User: A histidine on a loop, with a tyrosine and a cysteine nearby, marks a site on a DUF6197 family protein from Streptomyces.

The target sequence is: MQGLIGQVEEVYSAGPGGYPHPTTRHTLRTARELIIRYGWTRGTLCDHRGLCLLGSVQAAALAYDPAVWAREVAAAETRLMATLSTRDPHDLPRFNNRQTWAGPVLDLLLTAAN

The starting minibinder, 63 residues long, is: SKDLALDQLGAILENVQKMKAKVAKVVEESDDIEEIERTIKEGEEFGKEAGKVAKEILKYLLN

Predicted complex (target, then binder):
Amino acid sequence: MQGLIGQVEEVYSAGPGGYPHPTTRHTLRTARELIIRYGWTRGTLCDHRGLCLLGSVQAAALAYDPAVWAREVAAAETRLMATLSTRDPHDLPRFNNRQTWAGPVLDLLLTAAN
Amino acid sequence: SKDLALDQLGAILENVQKMKAKVAKVVEESDDIEEIERTIKEGEEFGKEAGKVAKEILKYLLN
Repeated sequence: MQGLIGQVEEVYSAGPGGYPHPTTRHTLRTARELIIRYGWTRGTLCDHRGLCLLGSVQAAALAYDPAVWAREVAAAETRLMATLSTRDPHDLPRFNNRQTWAGPVLDLLLTAAN
Repeated sequence: SKDLALDQLGAILENVQKMKAKVAKVVEESDDIEEIERTIKEGEEFGKEAGKVAKEILKYLLN
């Protein structure tokens, strides 16, 4: 791992130096850690308040390996939709934006990661 | 500043979403194999560049 990506993986996973290609579980756990560390927002993917559900997943996937980010984002979104018992991907931002605080979003990420 | 870095990350993520939607639309709707291949490659190159910038922003935020 090199530069910031290695540091981000270290902060969020506490793993050894060489970081494996992100799995869906790891992407969801990293997304959760990003919200914990930088804050939570709604109405947008990311701003000065922090990251929303989808923004945290996308940032986690991009930060590790941009070459596979789209596949990892899609896999993470599929698990999140299954956890919400929905087939409509628009339900993911709707779920985030109807919350009044980060807790339910952090719980969803944790549940989907297990 | 932290606020500016988070706003910049947000802008990058919005552009990533736009590219993702473009690729998905072409893959689902196009009958032109050359167009599909070109658009997928464009998306991969965009993702690599967006990832480099996102990594730098996250590096700043961690310090």

How do they meet?

Model: Every structure and outcome here is a computed prediction, with nothing measured. On the binder's first helix, D3 and D7 meet that histidine, target H48, while L6 lies against target Y38, C46 and H48. Farther along, binder L9, L13, V16, Q17 and K20 reach from target C46 past Q58 to W69. The second helix contributes K55 and L61. Each variant changes the parent, meaning the best binder design so far.

User: What happens with L9V, G10I, I57Q and L62K?

Model: They are predicted to diminish binding sharply. In the parent, L9 rests on target C46 and G10 grazes it, while binder L62 skims target R37 and Y38. I57 has no lasting contact. The variant has no reliable pose, so crowding at position 10 and weaker nonpolar packing are only possible explanations.

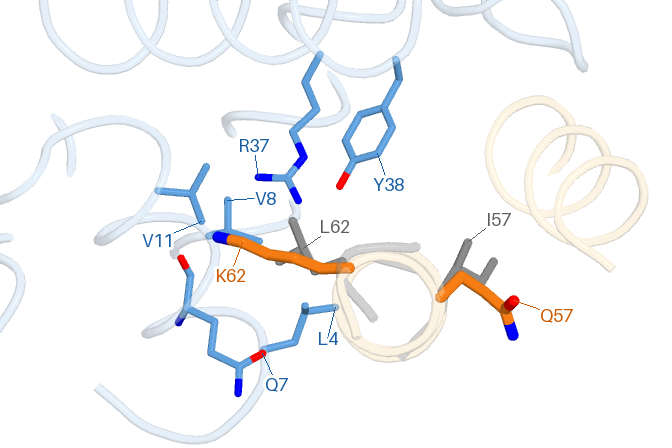
L62K and I57Q are overlaid on the parent's pose near target R37 and Y38, with old side chains gray, new ones orange and target residues blue. These views use one predicted model apiece and draw its polar contacts as dashes; the text follows the consensus of the predictions, so the two can differ.

User: And Q8M with N63P?

Model: Predicted binding is essentially unchanged. Binder position 8 makes no steady contact either way, and the terminal proline only brushes target R37. The parent stays.

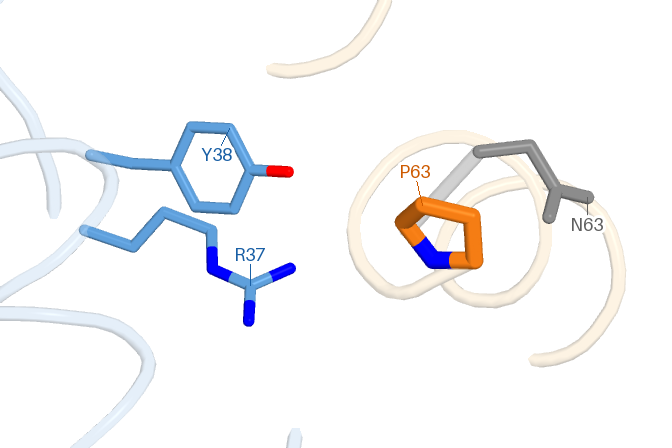
N63P appears beside target R37 and Y38, with the parent laid onto the new pose.

User: What about L6E, I12V, Q17P and K59Y?

Model: This set is predicted to diminish binding greatly. L6E puts a charge where leucine meets target Y38, C46 and H48. Q17P replaces a residue lying against target Q58 with proline, which tends to break helices. Either could explain the lack of a dependable pose, while binder I12 and K59 have no regular contacts to lose.

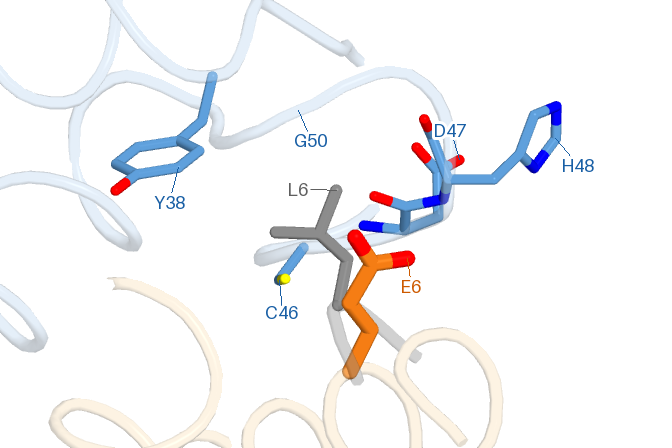
L6E is shown among target Y38, C46, D47 and H48.

User: How do D3N, L6H and I57F fare?

Model: They are predicted to diminish binding. Binder D3 and L6 both lean on target H48 in the parent, and the variant cannot be placed with confidence. Histidine is more polar than leucine and may fit poorly there, though the other changes could contribute.

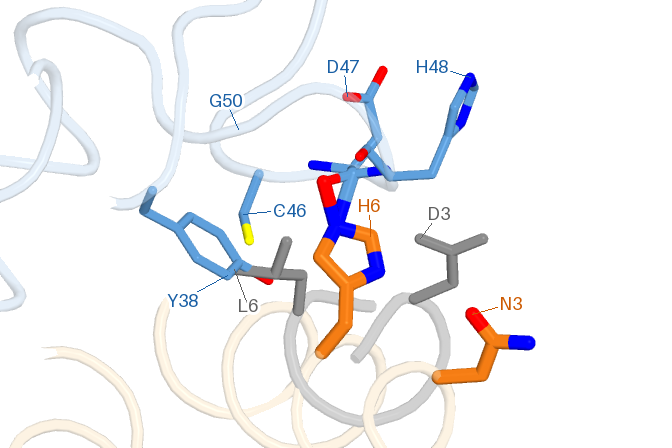
L6H and D3N are drawn with target Y38, C46 and H48.

User: What do D7E and E14D do?

Model: They leave modelled binding about level. Binder D7 hydrogen-bonds to the backbone of target H48, whereas the longer E7 just grazes that residue. Position 14 remains at the fringe of target L45. The hydrogen bond seems dispensable in this parent, which is retained.

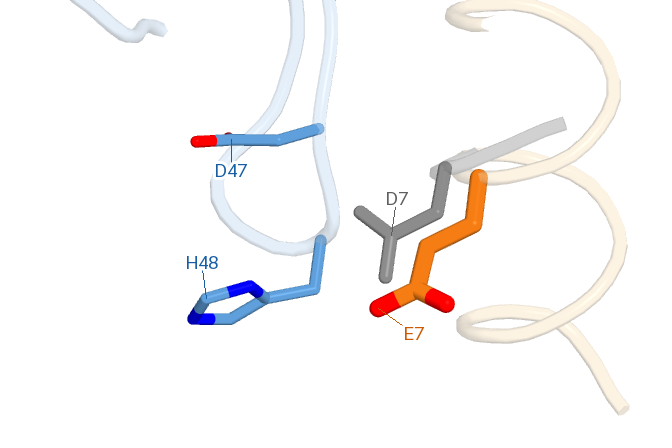
D7E is shown beside target D47 and H48.

User: Suppose the changes are L6I, E14L and L58A?

Model: That combination is predicted to diminish binding. Binder E14 lightly touches target T44 and L45, and binder L58 does the same at target A63, but the variant has no clear pose. Isoleucine branches closer to the backbone than leucine, so shape may matter against target Y38 and H48.

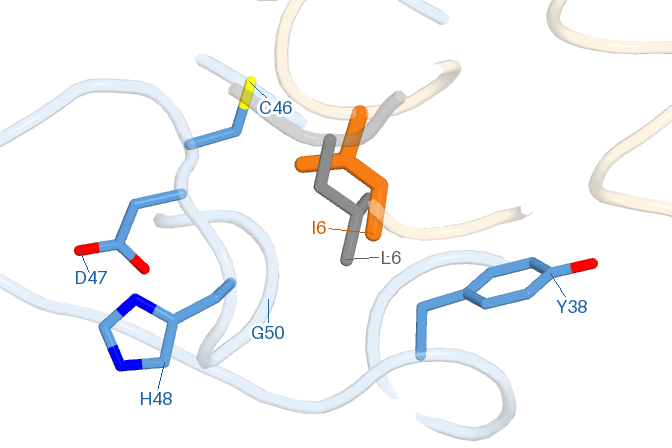
L6I appears with target Y38, C46 and H48.

User: And L13T, K55F, K59W and L62W?

Model: Binding is predicted to diminish steeply. The parent's L13 nestles against target L45, G55 and Q58, and its K55 against target A63 and P66. A small polar threonine may underfill the first site, and the new aromatics may crowd the second helix. Without a trustworthy pose, both remain guesses.

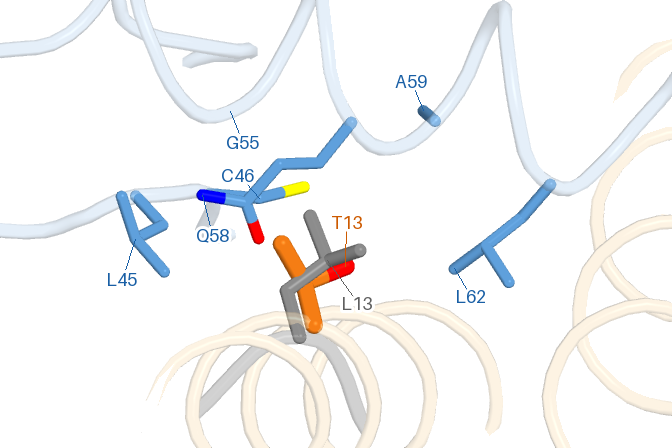
L13T is overlaid on the parent's pose near target L45, G55 and Q58.

User: What comes of L9S, K20R and K48L?

Model: Together they are predicted to diminish binding severely, and no settled pose emerges. Serine removes the nonpolar bulk that covers target C46, a plausible cause since the L9V variant also suffers. However, binder K20 lies on target W69 and forms a salt bridge with E77, an arrangement arginine might disturb. Binder K48 only skims target P66.

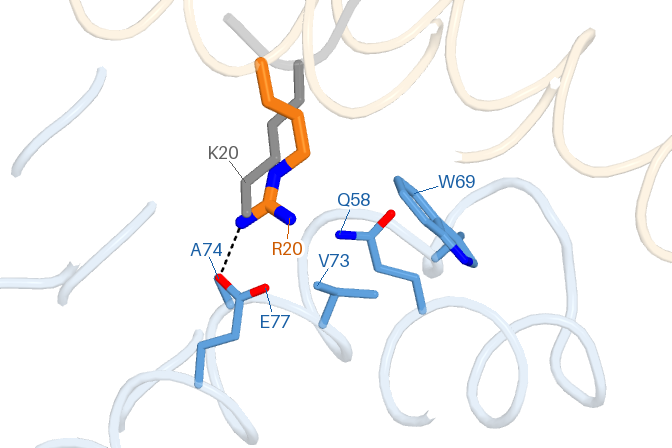
K20R is drawn with target Q58, W69 and E77.

User: How about Q8M with A11V?

Model: No real shift in binding is predicted. Neither binder position holds a contact with the target before or after, and neither change is kept.

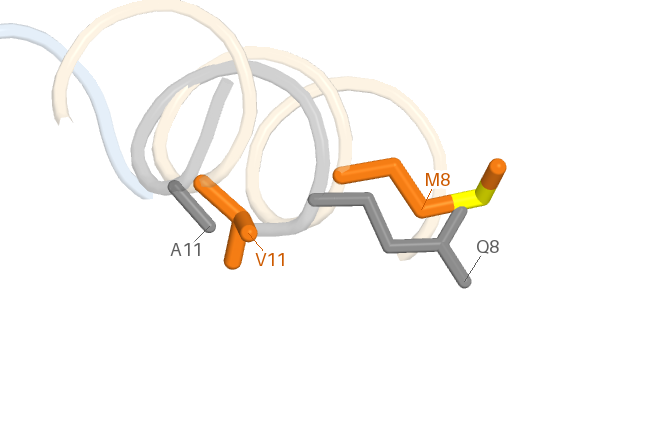
Q8M and A11V are shown with no target residue near enough to draw.

User: What of L6Y, K20W and K59F?

Model: These are predicted to diminish binding. Tyrosine may be too large for leucine's place beside target Y38 and H48, and tryptophan cannot keep the salt bridge to target E77. The variant's placement is too uncertain to separate these ideas.

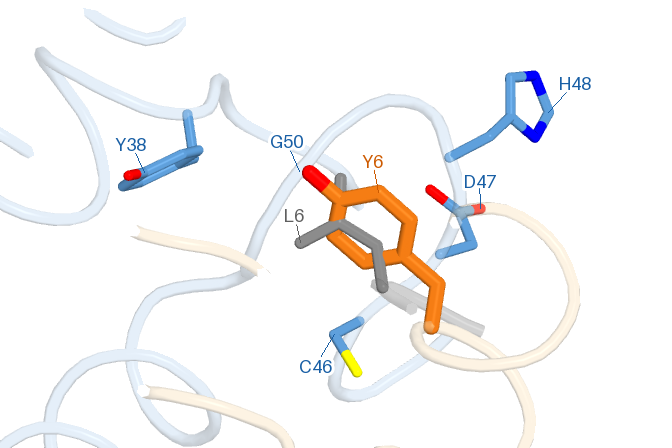
L6Y is shown among target Y38, C46 and H48.

User: And D3E, L6I, K55T and L61F?

Model: The variant is predicted to diminish binding. Each change alters a contact: binder D3 and L6 at target H48, K55 at target A63 and P66, and L61 at target Y38. No convincing pose results. L6I recurs in a losing variant, which is suggestive but does not isolate it.

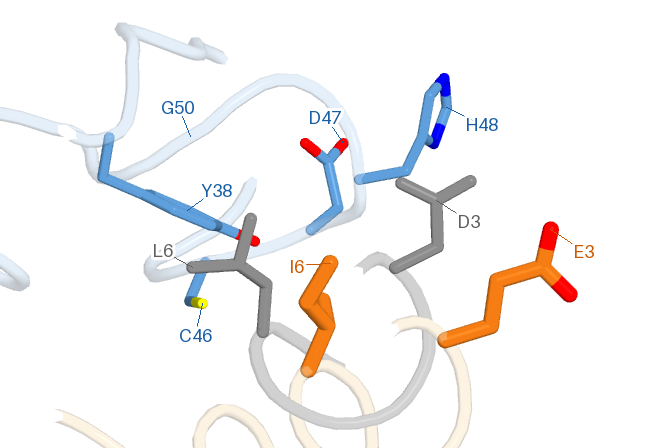
L6I and D3E appear near target Y38, D47 and H48.

User: What follows from D7Q, E14N and Q17S?

Model: Expected binding holds roughly steady. Binder Q7 loses the hydrogen bond to target H48, N14 stays marginal at target L45, and S17 scarcely reaches target L45 and Q58. These polar positions appear tolerant, and the starting design remains the parent.

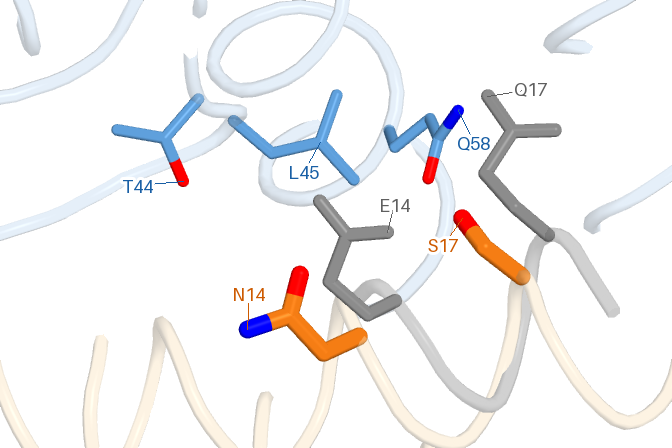
Q17S and E14N are drawn with target T44, L45 and Q58.

User: What about K2P, L13I and K20V?

Model: They are predicted to boost binding greatly, and this variant becomes the parent. Binder P2 rests against target Y38, where lysine has no stable contact. Proline suits the start of a helix and packs well against aromatic rings. Binder I13 keeps target Q58 but trades L45 and G55 for A59. V20 gives up the salt bridge and only brushes target W69 and A70.

The unchanged binder D7 also gains packing and another hydrogen bond with target H48, despite approaching the like charge of target D47. Better engagement of Y38 and H48 may explain the gain, but no single change can claim it.

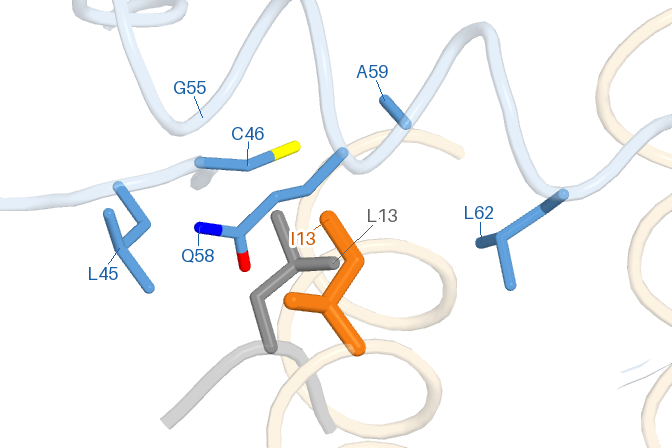
L13I is shown with target L45, G55, Q58 and A59.

User: How do V16L and Q17N affect that parent?

Model: The pair is predicted to boost binding, and both carry forward. Binder position 16 still lies on target W69, and N17 preserves the hydrogen bond that Q17 makes to target Q58 in this parent. Elsewhere, binder I13 picks up target L62 and binder K55 picks up target Y64, suggesting that the helices settle more snugly.

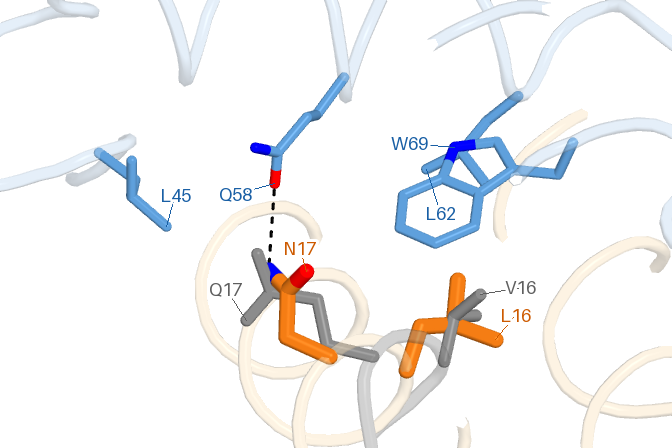
Q17N and V16L appear beside target Q58, L62 and W69.

User: And D7E, L16I and V20I?

Model: Here binding is predicted to diminish. Binder E7 keeps the hydrogen bonds to target H48 and presses against D47, while positions 16 and 20 contact target W69 in both parent and variant. Binder L6 shifts from target D47 to C46, L9 loses target C46, and K55 loses target Y64. Those losses may matter, but the contacts give no clear cause.

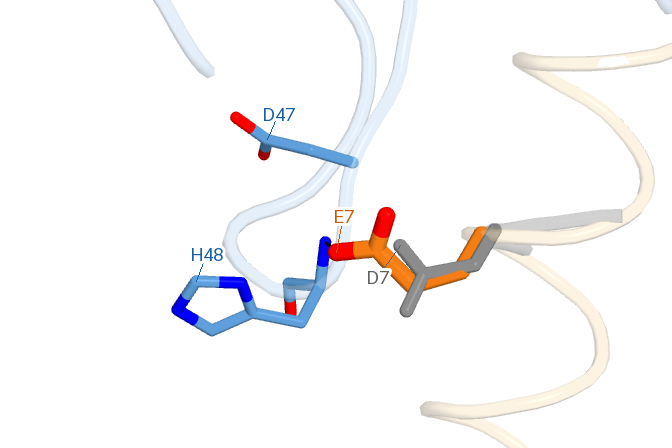
D7E is drawn next to target D47 and H48.

User: What happens with L6I, D7E, G10K and L62K?

Model: They are predicted to diminish binding drastically, leaving no credible pose. In this parent, binder L62 sits against target T30 and L34, with a backbone hydrogen bond to R37, and lysine probably suits that patch poorly. Binder G10 lies close to target C46, where a long side chain may not fit. The other changes could unsettle the contacts around target H48.

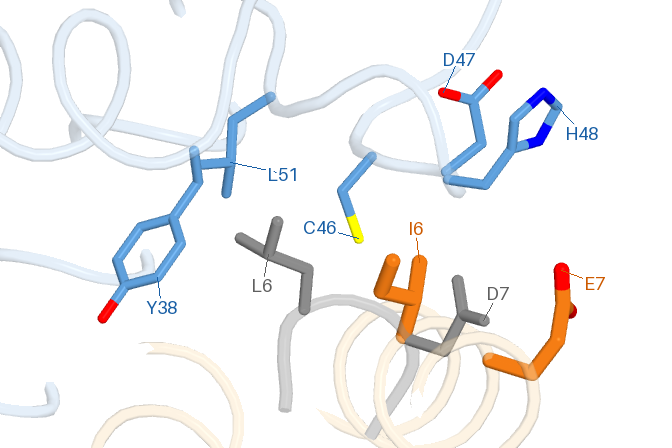
L6I and D7E are shown with target Y38, D47 and H48.

User: What do D3T, L16K, V20M and K55R give?

Model: This set is predicted to boost binding, making it the new parent. Binder T3 keeps the contact with target H48, and K16 keeps target W69, plausibly because lysine's long chain and positive charge suit an aromatic face. M20 leaves W69 and merely grazes target A70, while R55 retains target A63 but not Y64. Binder L6 also loses target D47, and I13 loses target L62. The contacts do not explain the improvement.

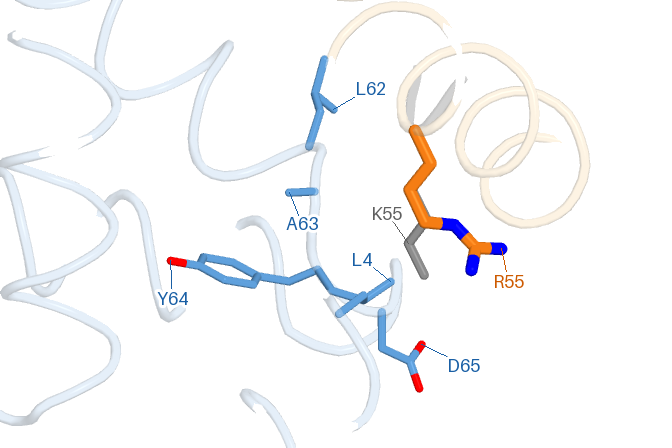
K55R appears near target L62, A63, Y64 and D65.

User: And T3Q, L6E and K16D?

Model: Those are predicted to diminish binding heavily, and the binder adopts a different pose. Binder Q3 lets go of target H48. E6 leaves target Y38 and H48 to hydrogen-bond with T44 and the backbone of L45. D16 leaves target W69 for A70 and a salt bridge with R71. The new polar contacts apparently cannot replace the original packing, so the parent stands.

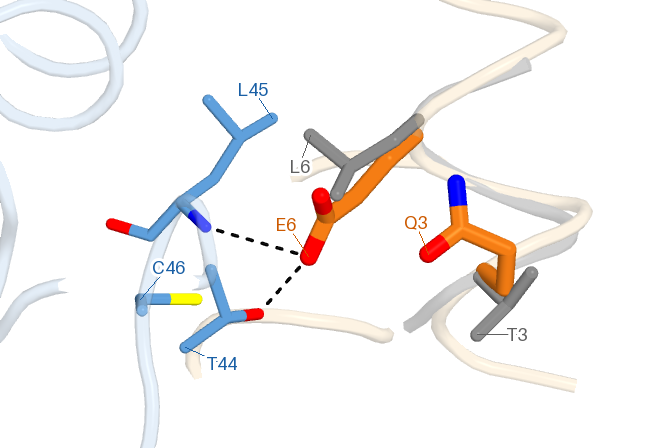
L6E and T3Q are drawn with target T44, L45 and C46, with the parent laid onto the new pose.

User: Which design is best overall, and what does this target want?

Model: The best carries K2P, D3T, L13I, V16K, Q17N, K20M and K55R relative to the start. Together they are predicted to boost binding greatly, with a confidently modelled interface.

Its sequence is: SPTLALDQLGAIIENKNKMMAKVAKVVEESDDIEEIERTIKEGEEFGKEAGKVAREILKYLLN

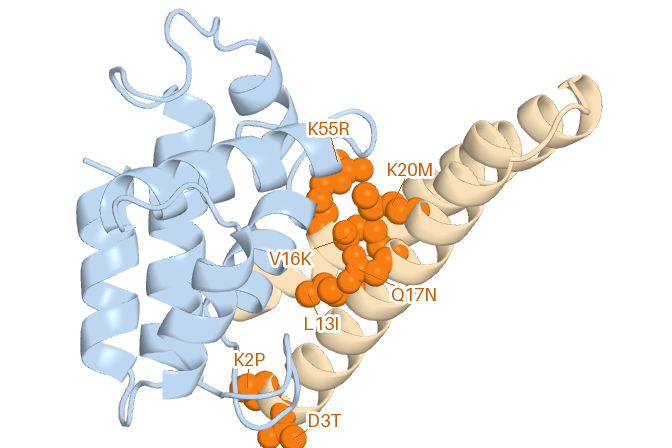
The whole final complex shows the target in pale blue and the binder in pale orange, with side chains that differ from the start as orange spheres.

The predictions favor a largely nonpolar stripe along the binder's first helix: proline at 2 against target Y38, leucine at 6 against Y38 and H48, leucine at 9 against C46 and A59, and isoleucine at 13 against Q58 and A59. Polar residues flank it, with binder T3 and D7 meeting target H48 and N17 hydrogen-bonding to target Q58. At position 16, leucine or lysine can cover target W69, while position 20 can do without its salt bridge.

On the second helix, they favor nonpolar A54 and L58 against target L62, with L58 and R55 reaching target A63. Binder leucines 61 and 62 cover the target patch of T30, L34 and Y38, and the end of the chain makes backbone hydrogen bonds to target R37.

The predictions weigh against replacing binder L6, shrinking L9, enlarging G10, or placing threonine at 13, aspartate at 16, proline at 17 or lysine at 62. Each warning is an inference from grouped changes. The best supported concerns L6, since every variant that replaces it is predicted to diminish binding.